Researcher: The target is Bacteriocin-protection, YdeI or OmpD-Associated, from Bacillales, possibly one domain of it: MKFSRMVKLDDIYIIVGLKQQTVRKKSTASSQRVKDYIDDIPKIEEDLADVPKELAFYQSLTSGYKKDWARYVYSAKQEATREKRRQEMKEILSLGFKTKELYRQGK
The starting binder, a minibinder of 80 residues: QLILLLKIIIKKLYKKNKGNISPETIIKIIIKYAGGSMKTIHRIYIQVLDELRSDEEFSELPYAGDEDSFRRHYNRVLNQ

Predicted starting complex, target first:
């Protein structure tokens, strides 16, 4: 493909160069033990057990969305905050939105 | 159509860089082709990212869609 060589488009080429250094250092968890929220996905599914439609919608999401919800709920330090976010999640999922930001945009 | 063009560009960059793309790079692309206010760029960012992340191959694209995160990245782009 010519697009890396076809600089006629080529703000893209420059952007790619800048981006590589940023993302590479933050990439996979294979080299680190930092908690990610993938292990909290089963907890989200348990939290949705009483709302089967919302659970099914959550389960249909791609992995990035599933992890985004898990992070939203379980990054909260206080249980009161986690419970508020669980209820918010249930409401947003019941309306068919994949993220809080999509819901806020009125999709 | 603008959204389709943006998706094509971002997919190609994501693949070329083996999944390494920053929110700032995505914002720069959107500004180049769309222009407009931060609010307009934010709306387009959310729409493009949602359409891409609905495919598992692109689900790890950096979302940074909440207003505070987006504003920080957007302002960083403008100050470069």
Every structure and every effect on binding discussed here is computed, presumably a reasonable guess by a prediction model, and none of it is measured.
Take the first mutant of that starting parent: Thr25 to Met in helix 2, Ile46 to Leu in helix 3, and Asp55 to Thr and Tyr63 to Asn in loops. Classify its effect on interface affinity: enhancing, neutral, or detrimental?

Modeller: Enhancing, by prediction, so it becomes the parent. Binder Tyr63 hydrogen-bonds to target Thr99 and lies against Thr99 and Glu101; Asn63 hydrogen-bonds to target Asp68 instead. Leu46 keeps Ile46's contacts with target Glu101 and Gln105 but gives up Leu102. Met25 only grazes target Val16, and position 55 stays at the edge of Thr62. The small polar Asn probably suits the acidic Asp68, but the whole pose shifts, and no single mutation can claim the gain.

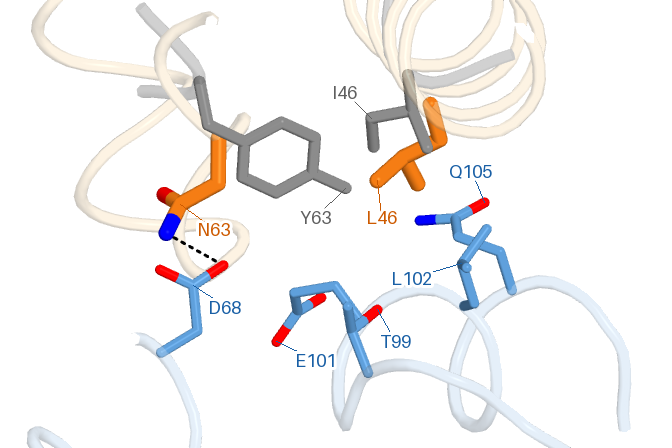
Ile46 to Leu and Tyr63 to Asn on the binder, old side chains in gray and new ones in orange, with target Asp68, Thr99, Glu101, Leu102 and Gln105 in blue. In every panel, a dashed line is a polar contact in that particular model; the text counts only contacts that most of the models share.

Researcher: Next, two acidic loop residues are shortened: Glu56 to Ser and Asp66 to Ser. Does that leave binding unchanged?

Modeller: No, binding is predicted to go down, and the parent stays. Binder Glu56 rests on target Thr62 and hydrogen-bonds to both the side chain and the backbone of Ser63. Ser56 keeps only a faint touch on Thr62, probably because its side chain is too short. Position 66 is marginal before and after, near target Glu101. The pose also moves, bringing binder Glu67 close to Glu101, where two negative charges should repel.

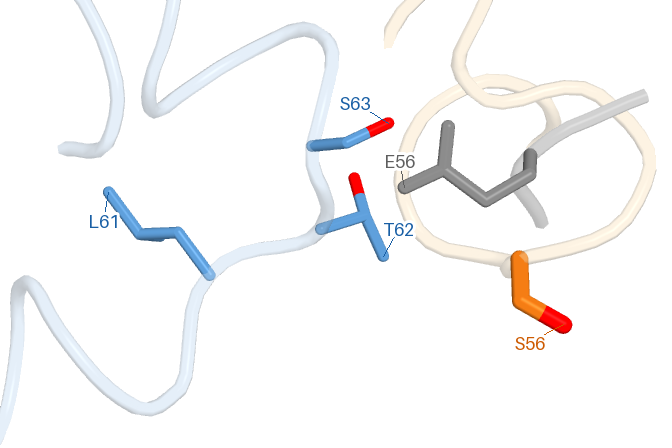
Glu56 to Ser on the binder, beside target Leu61, Thr62 and Ser63.

Researcher: Now Leu13 to Ile in helix 1, with Arg53 to Leu in helix 3. Should this be considered a gain-of-binding variant?

Modeller: No, it is predicted to lose binding, and heavily, so the parent is kept. In the parent, Arg53 forms a salt bridge with target Asp68, hydrogen-bonds to the backbone of Gly64, packs against Gly64 and Tyr65, and uses its own backbone to bond Thr62. Leu13 sits against target Val16. The mutant's pose is too uncertain to read new contacts from. Leucine has no charge to offer Asp68, which is a likely part of the loss, though Leu13 changes too.

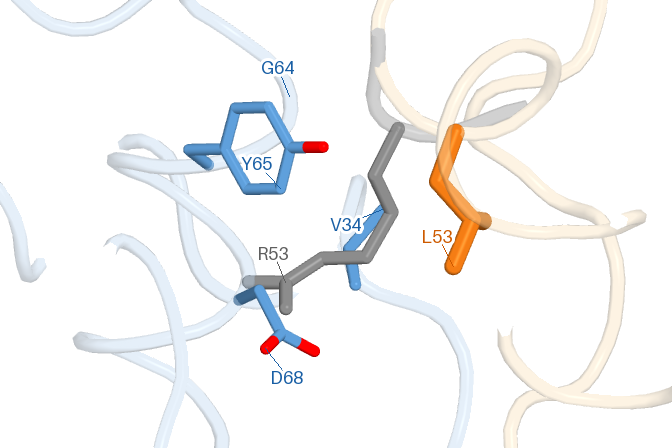
Arg53 to Leu on the binder, with target Val34, Gly64, Tyr65 and Asp68.

Researcher: A mutant with four mutations: Leu5 to Lys in helix 1, Leu46 back to Ile in helix 3, and Ser59 to Thr and Asn63 to Met in loops. Should I expect it to leave binding to the target intact, or change it?

Modeller: Change it, much for the worse, according to the prediction. The parent carries on. It has Leu46 against target Glu101 and Gln105, Ser59 hydrogen-bonded to Ser63, and Asn63 hydrogen-bonded to Asp68, while Leu5 has no lasting target contact. The model isn't sure how the mutant docks. Greasy Met63 is a poor substitute for a polar partner to Asp68, but with four changes at once the blame can't be divided.

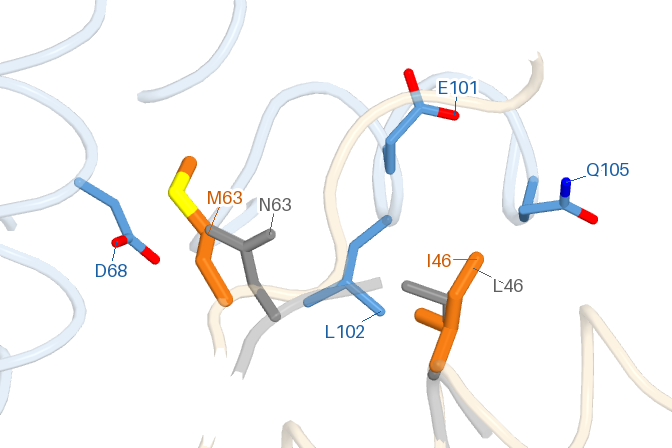
Leu46 to Ile and Asn63 to Met, the mutant laid onto the parent's pose, near target Asp68, Glu101, Leu102 and Gln105.

Researcher: Answer with up, down, or flat: how does the mutant with Lys28 to Ile and Lys32 to Asn in helix 2, Arg53 to Leu in helix 3 and Asp66 to His in a loop affect binding?

Modeller: Down, and steeply, in the prediction; the parent is unchanged. Two salt bridges are at stake: binder Lys32 with target Asp11, and Arg53 with target Asp68. Neither Asn nor Leu carries the charge to keep them, which plausibly hurts. Lys28 and Asp66 make only glancing contacts in the parent. Again the mutant's placement is unreliable, so its actual contacts stay unknown.

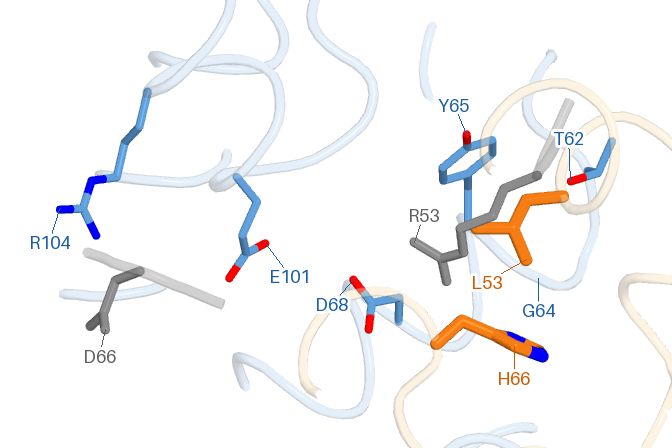
Arg53 to Leu and Asp66 to His on the binder, with target Thr62, Gly64, Tyr65, Asp68, Glu101 and Arg104.

Researcher: I'm worried that Arg43 to Gln in helix 3, together with Glu60 to Lys in a loop, might wreck binding. Should I be?

Modeller: Yes, binding is predicted to worsen severely, and the parent holds its place. This time the new contacts are readable. Binder Glu60 forms a salt bridge with target Lys67; Lys60 sets a positive charge against that positive charge, the likeliest source of trouble. Gln43 actually sits more firmly on target Gln105 than Arg43 does, and Glu56 trades its packing on Thr62 for packing on Ser63.

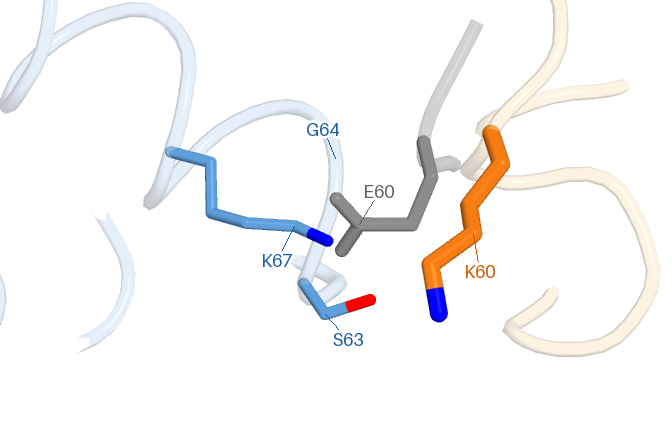
Glu60 to Lys on the binder, facing target Ser63, Gly64 and Lys67.

Researcher: Here Arg53 to Lys keeps the positive charge in helix 3, and Gly65 to Gln adds bulk in a loop. Classify the effect: enhancing, neutral, or detrimental?

Modeller: Detrimental, by a wide margin, as predicted, so the parent remains. Arg53 both pairs with target Asp68 and hydrogen-bonds to the backbone of Gly64. Lysine has the charge but less hydrogen-bonding capacity, so charge alone may not be enough here. Gly65 just brushes target Glu101, yet its replacement clouds the comparison, and the mutant's pose is too doubtful to settle it.

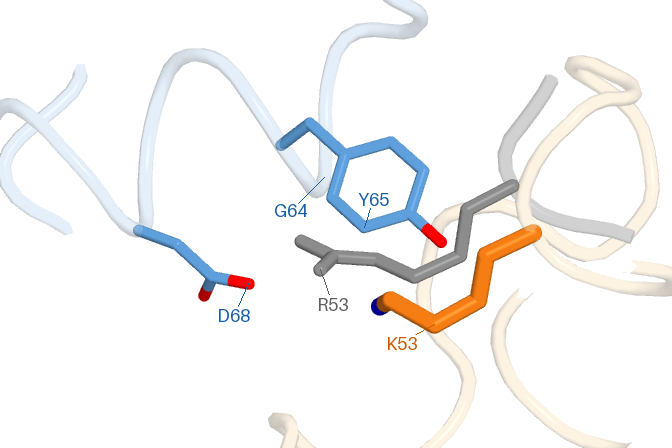
Arg53 to Lys on the binder, next to target Gly64, Tyr65 and Asp68.

Researcher: Does the mutant with Arg43 to Glu, Leu49 to Val and Arg53 to Met in helix 3, plus Glu67 to Met in helix 4, leave binding unchanged?

Modeller: No, binding goes down a long way in the prediction, and the parent stands. Arg43, Leu49 and Glu67 each make only slight contact, with target Gln105, Tyr65 and Glu101 respectively. Arg53 is the one with a full set of contacts, and uncharged Met cannot replace its salt bridge to Asp68. That is the plainest suspect, but no trustworthy pose of the mutant exists to confirm it.

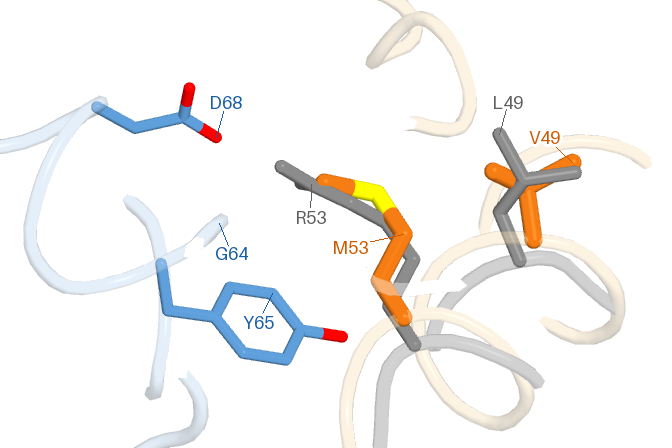
Leu49 to Val and Arg53 to Met, the mutant laid onto the parent's pose, with target Gly64, Tyr65 and Asp68.

Researcher: Lys12 to Gln in helix 1 and Asp50 to Gly in helix 3. Should this be considered a gain-of-binding variant?

Modeller: Yes, it is predicted to gain binding, and it becomes the parent. The contacts don't readily show why. Asp50 hydrogen-bonds to target Tyr65 through side chain and backbone, forms a salt bridge with Lys98 and packs on Leu102; Gly50 keeps only the backbone bond. Position 12 has no steady target contact either way. The pose shifts, and the backbone of binder Arg43 picks up a hydrogen bond to Gln105, which may compensate in part.

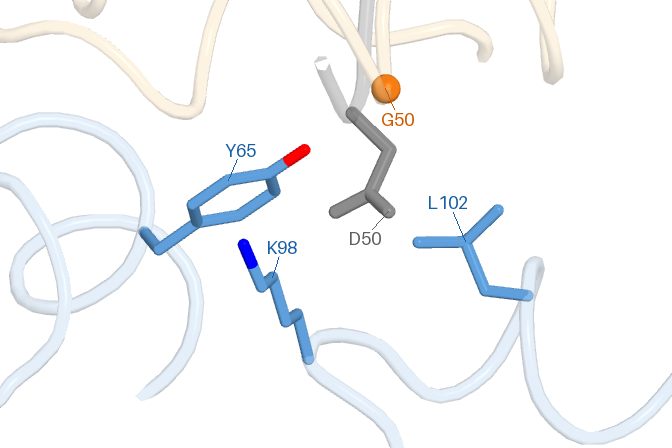
Asp50 to Gly on the binder, with target Tyr65, Lys98 and Leu102.

Researcher: On this parent, Asn20 to Gln and Ser59 to Asp, both in loops. Should I expect binding to stay intact, or change?

Modeller: Change, much for the worse, the model predicts. The parent keeps its Ser59, which hydrogen-bonds to target Ser63 and to the backbone of Gly64. Asp is larger and charged, and may not suit a spot that a small hydroxyl fills. Asn20 has no settled contact with the target. The mutant's docking is uncertain, so this stays a guess.

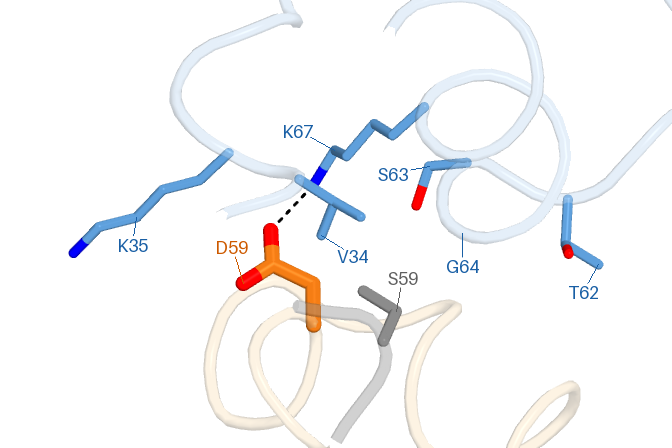
Ser59 to Asp on the binder, with target Val34, Lys35, Thr62, Ser63, Gly64 and Lys67.

Researcher: Up, down, or flat for Asn17 to Arg in helix 1, Ser54 to Glu in helix 3, and Glu56 to Pro and Glu60 to Asp in the loop?

Modeller: Down, sharply, by prediction, with the parent retained. Three of these positions hold polar contacts: Ser54 with target Lys98, Glu56 with Ser63, and Glu60 with Ser63 and Lys67. Asn17 rests on target Lys19. Proline has no polar side chain to replace Glu56's hydrogen bonds, a probable cost. Asp60 keeps the negative charge on a shorter side chain, but its own effect can't be separated, and the pose is not dependable.

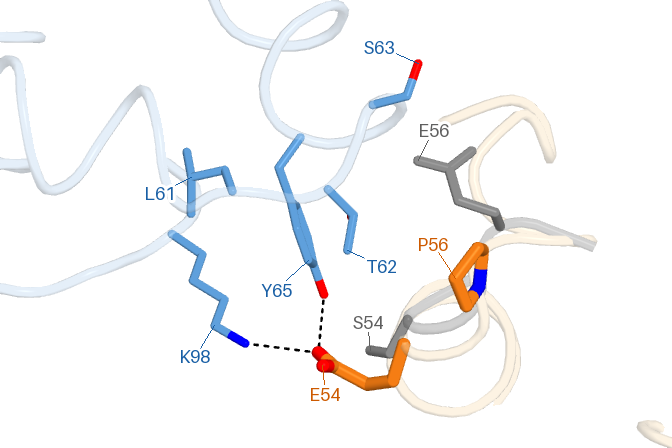
Ser54 to Glu and Glu56 to Pro on the binder, with target Leu61, Thr62, Ser63, Tyr65 and Lys98.

Researcher: I'm worried that Lys18 to Glu, a charge reversal in a loop, with Leu49 to Thr in helix 3, might wreck binding. Should I be?

Modeller: No, it is predicted to enhance binding, and this mutant is the new parent. The contacts offer little explanation: position 18 has no stable target contact before or after, and position 49 lightly touches target Tyr65 as either Leu or Thr. The pose shifts a little way from the old one, and the gain can't be assigned to either mutation.

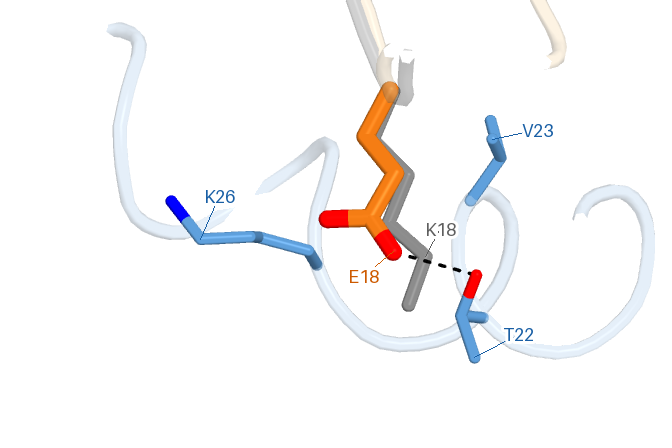
Lys18 to Glu, the old binder laid onto the new pose, with target Thr22, Val23 and Lys26.

Researcher: Now Gly50 returns to Asp in helix 3, and Phe58 becomes Tyr in a loop. Classify: enhancing, neutral, or detrimental?

Modeller: Enhancing, by prediction, and it takes over as the parent. Asp50 regains the side-chain hydrogen bond to target Tyr65, the salt bridge with Lys98 and the packing on Leu102, while the backbone bond to Tyr65 persists. An acid opposite a lysine is a sensible reason for a gain. Still, losing this same Asp accompanies an earlier gain, so its worth seems to depend on the surrounding pose. Position 58 has no steady target contact as Phe or Tyr.

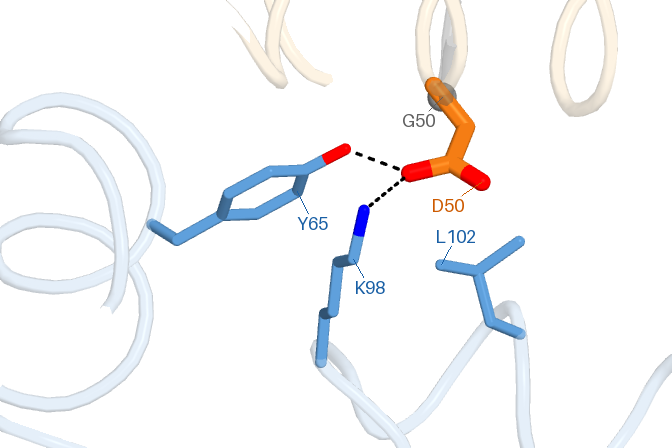
Gly50 to Asp on the binder, with target Tyr65, Lys98 and Leu102.

Researcher: Does Glu56 to Leu with Ser59 to Thr, both in the loop, leave binding unchanged?

Modeller: No, binding is predicted to drop greatly, and the parent is not replaced. Glu56 and Ser59 both hydrogen-bond to target Ser63, and Glu56 also packs on Thr62. Leucine can't form Glu56's side-chain hydrogen bonds, a likely cause. Thr59 keeps a hydroxyl but is bulkier, and its share is unknown. The model gives no firm pose for this mutant.

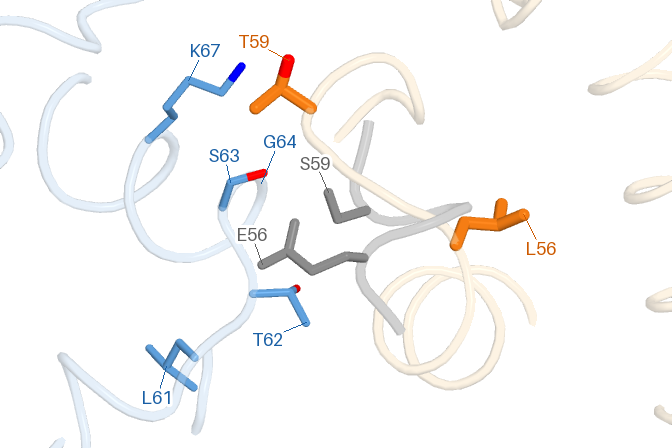
Glu56 to Leu and Ser59 to Thr, the mutant laid onto the parent's pose, with target Leu61, Thr62, Ser63, Gly64 and Lys67.

Researcher: Asp50 to Glu in helix 3, and Glu56 to Val, Asn63 to Asp and Asp66 to Ser in loops. Is this a gain-of-binding variant?

Modeller: No, it is predicted to lose binding, by a lot, so the parent stays in place. Asn63 hydrogen-bonds to target Asp68 and Glu101; Asp63 would bring a negative charge to two others, which should be unfavorable. Val56 also lacks Glu56's polar reach to Ser63. Glu50 keeps Asp50's charge on a longer side chain, and Asp66 barely meets Glu101. The pose is unclear, and the four effects are tangled.

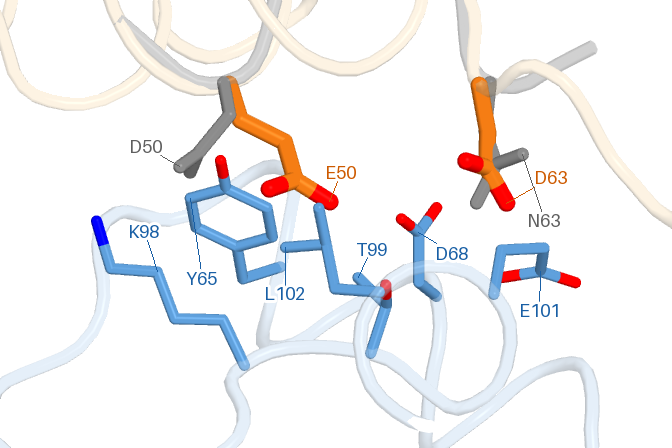
Asp50 to Glu and Asn63 to Asp, the mutant laid onto the parent's pose, with target Tyr65, Asp68, Lys98, Thr99, Glu101 and Leu102.

Researcher: Leu46 to Asn and Arg53 to Lys, both in helix 3. Should I expect binding to stay intact, or change?

Modeller: Change, far for the worse, in the prediction, and the parent survives. Here the pose is readable. Lys53 keeps its backbone bond to target Thr62 and its packing on Tyr65, but loses the salt bridge with Asp68 and the hydrogen bond to Gly64's backbone, the likeliest cost. Asn46 even gains contacts, with Leu102 and a hydrogen bond to Gln105. Elsewhere, Asp50 drops its backbone bond to Tyr65, and Asn63 loses its hold on Glu101 and its packing on Asp68.

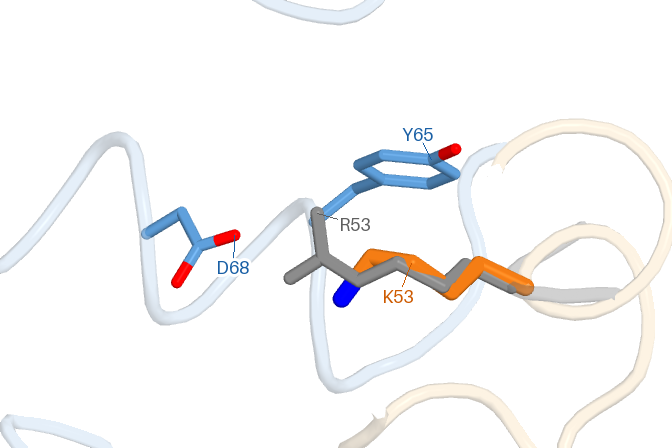
Arg53 to Lys, the old binder laid onto the new pose, with target Tyr65 and Asp68.

Researcher: Which design is best overall, then?

Modeller: The parent that gains Asp50 and Tyr58, predicted to bind far better than the start: QLILLLKIIIKQLYKKNEGNISPEMIIKIIIKYAGGSMKTIHRIYLQVTDELRSTEEYSELPNAGDEDSFRRHYNRVLNQ

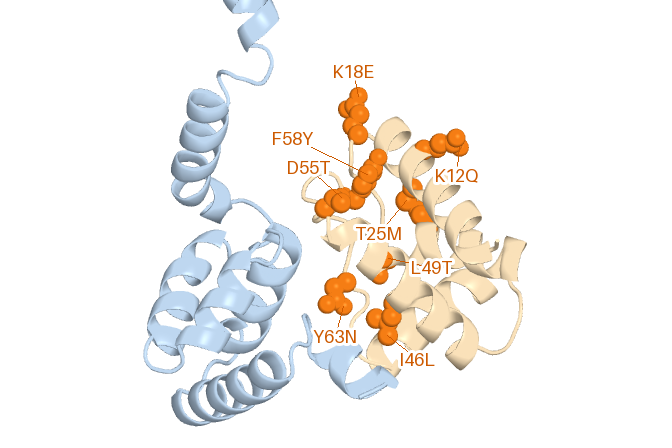
The whole final complex, target in pale blue and binder in pale orange, with the side chains that differ from the start as orange spheres.

Researcher: What does this target want from a binder?

Modeller: The predictions favor a polar, charge-matched interface centred on helix 3 and the loop after it. Position 53 wants Arg for target Asp68 and Gly64: Leu, Met and Lys all come with large losses, though always alongside other mutations. Position 56 wants Glu for Ser63; Ser, Pro, Leu and Val all accompany losses. Position 60 favors Glu facing Lys67, and a positive charge there looks especially unwise.

Position 59 seems to prefer the small Ser, and position 63 a neutral, polar Asn near Asp68 and Glu101, rather than Met or another acid. Leu46 is in the best design, but its advantage over Ile or Asn is never isolated. Asp50 fits Lys98 well, yet Gly is also tolerated in one parent, so that lesson stays open. Changes at 12, 18, 49 and 58, with little or no target contact, accompany gains the contacts don't explain. What to avoid is clearer: like charges facing each other, and greasy side chains where polar ones hold the target.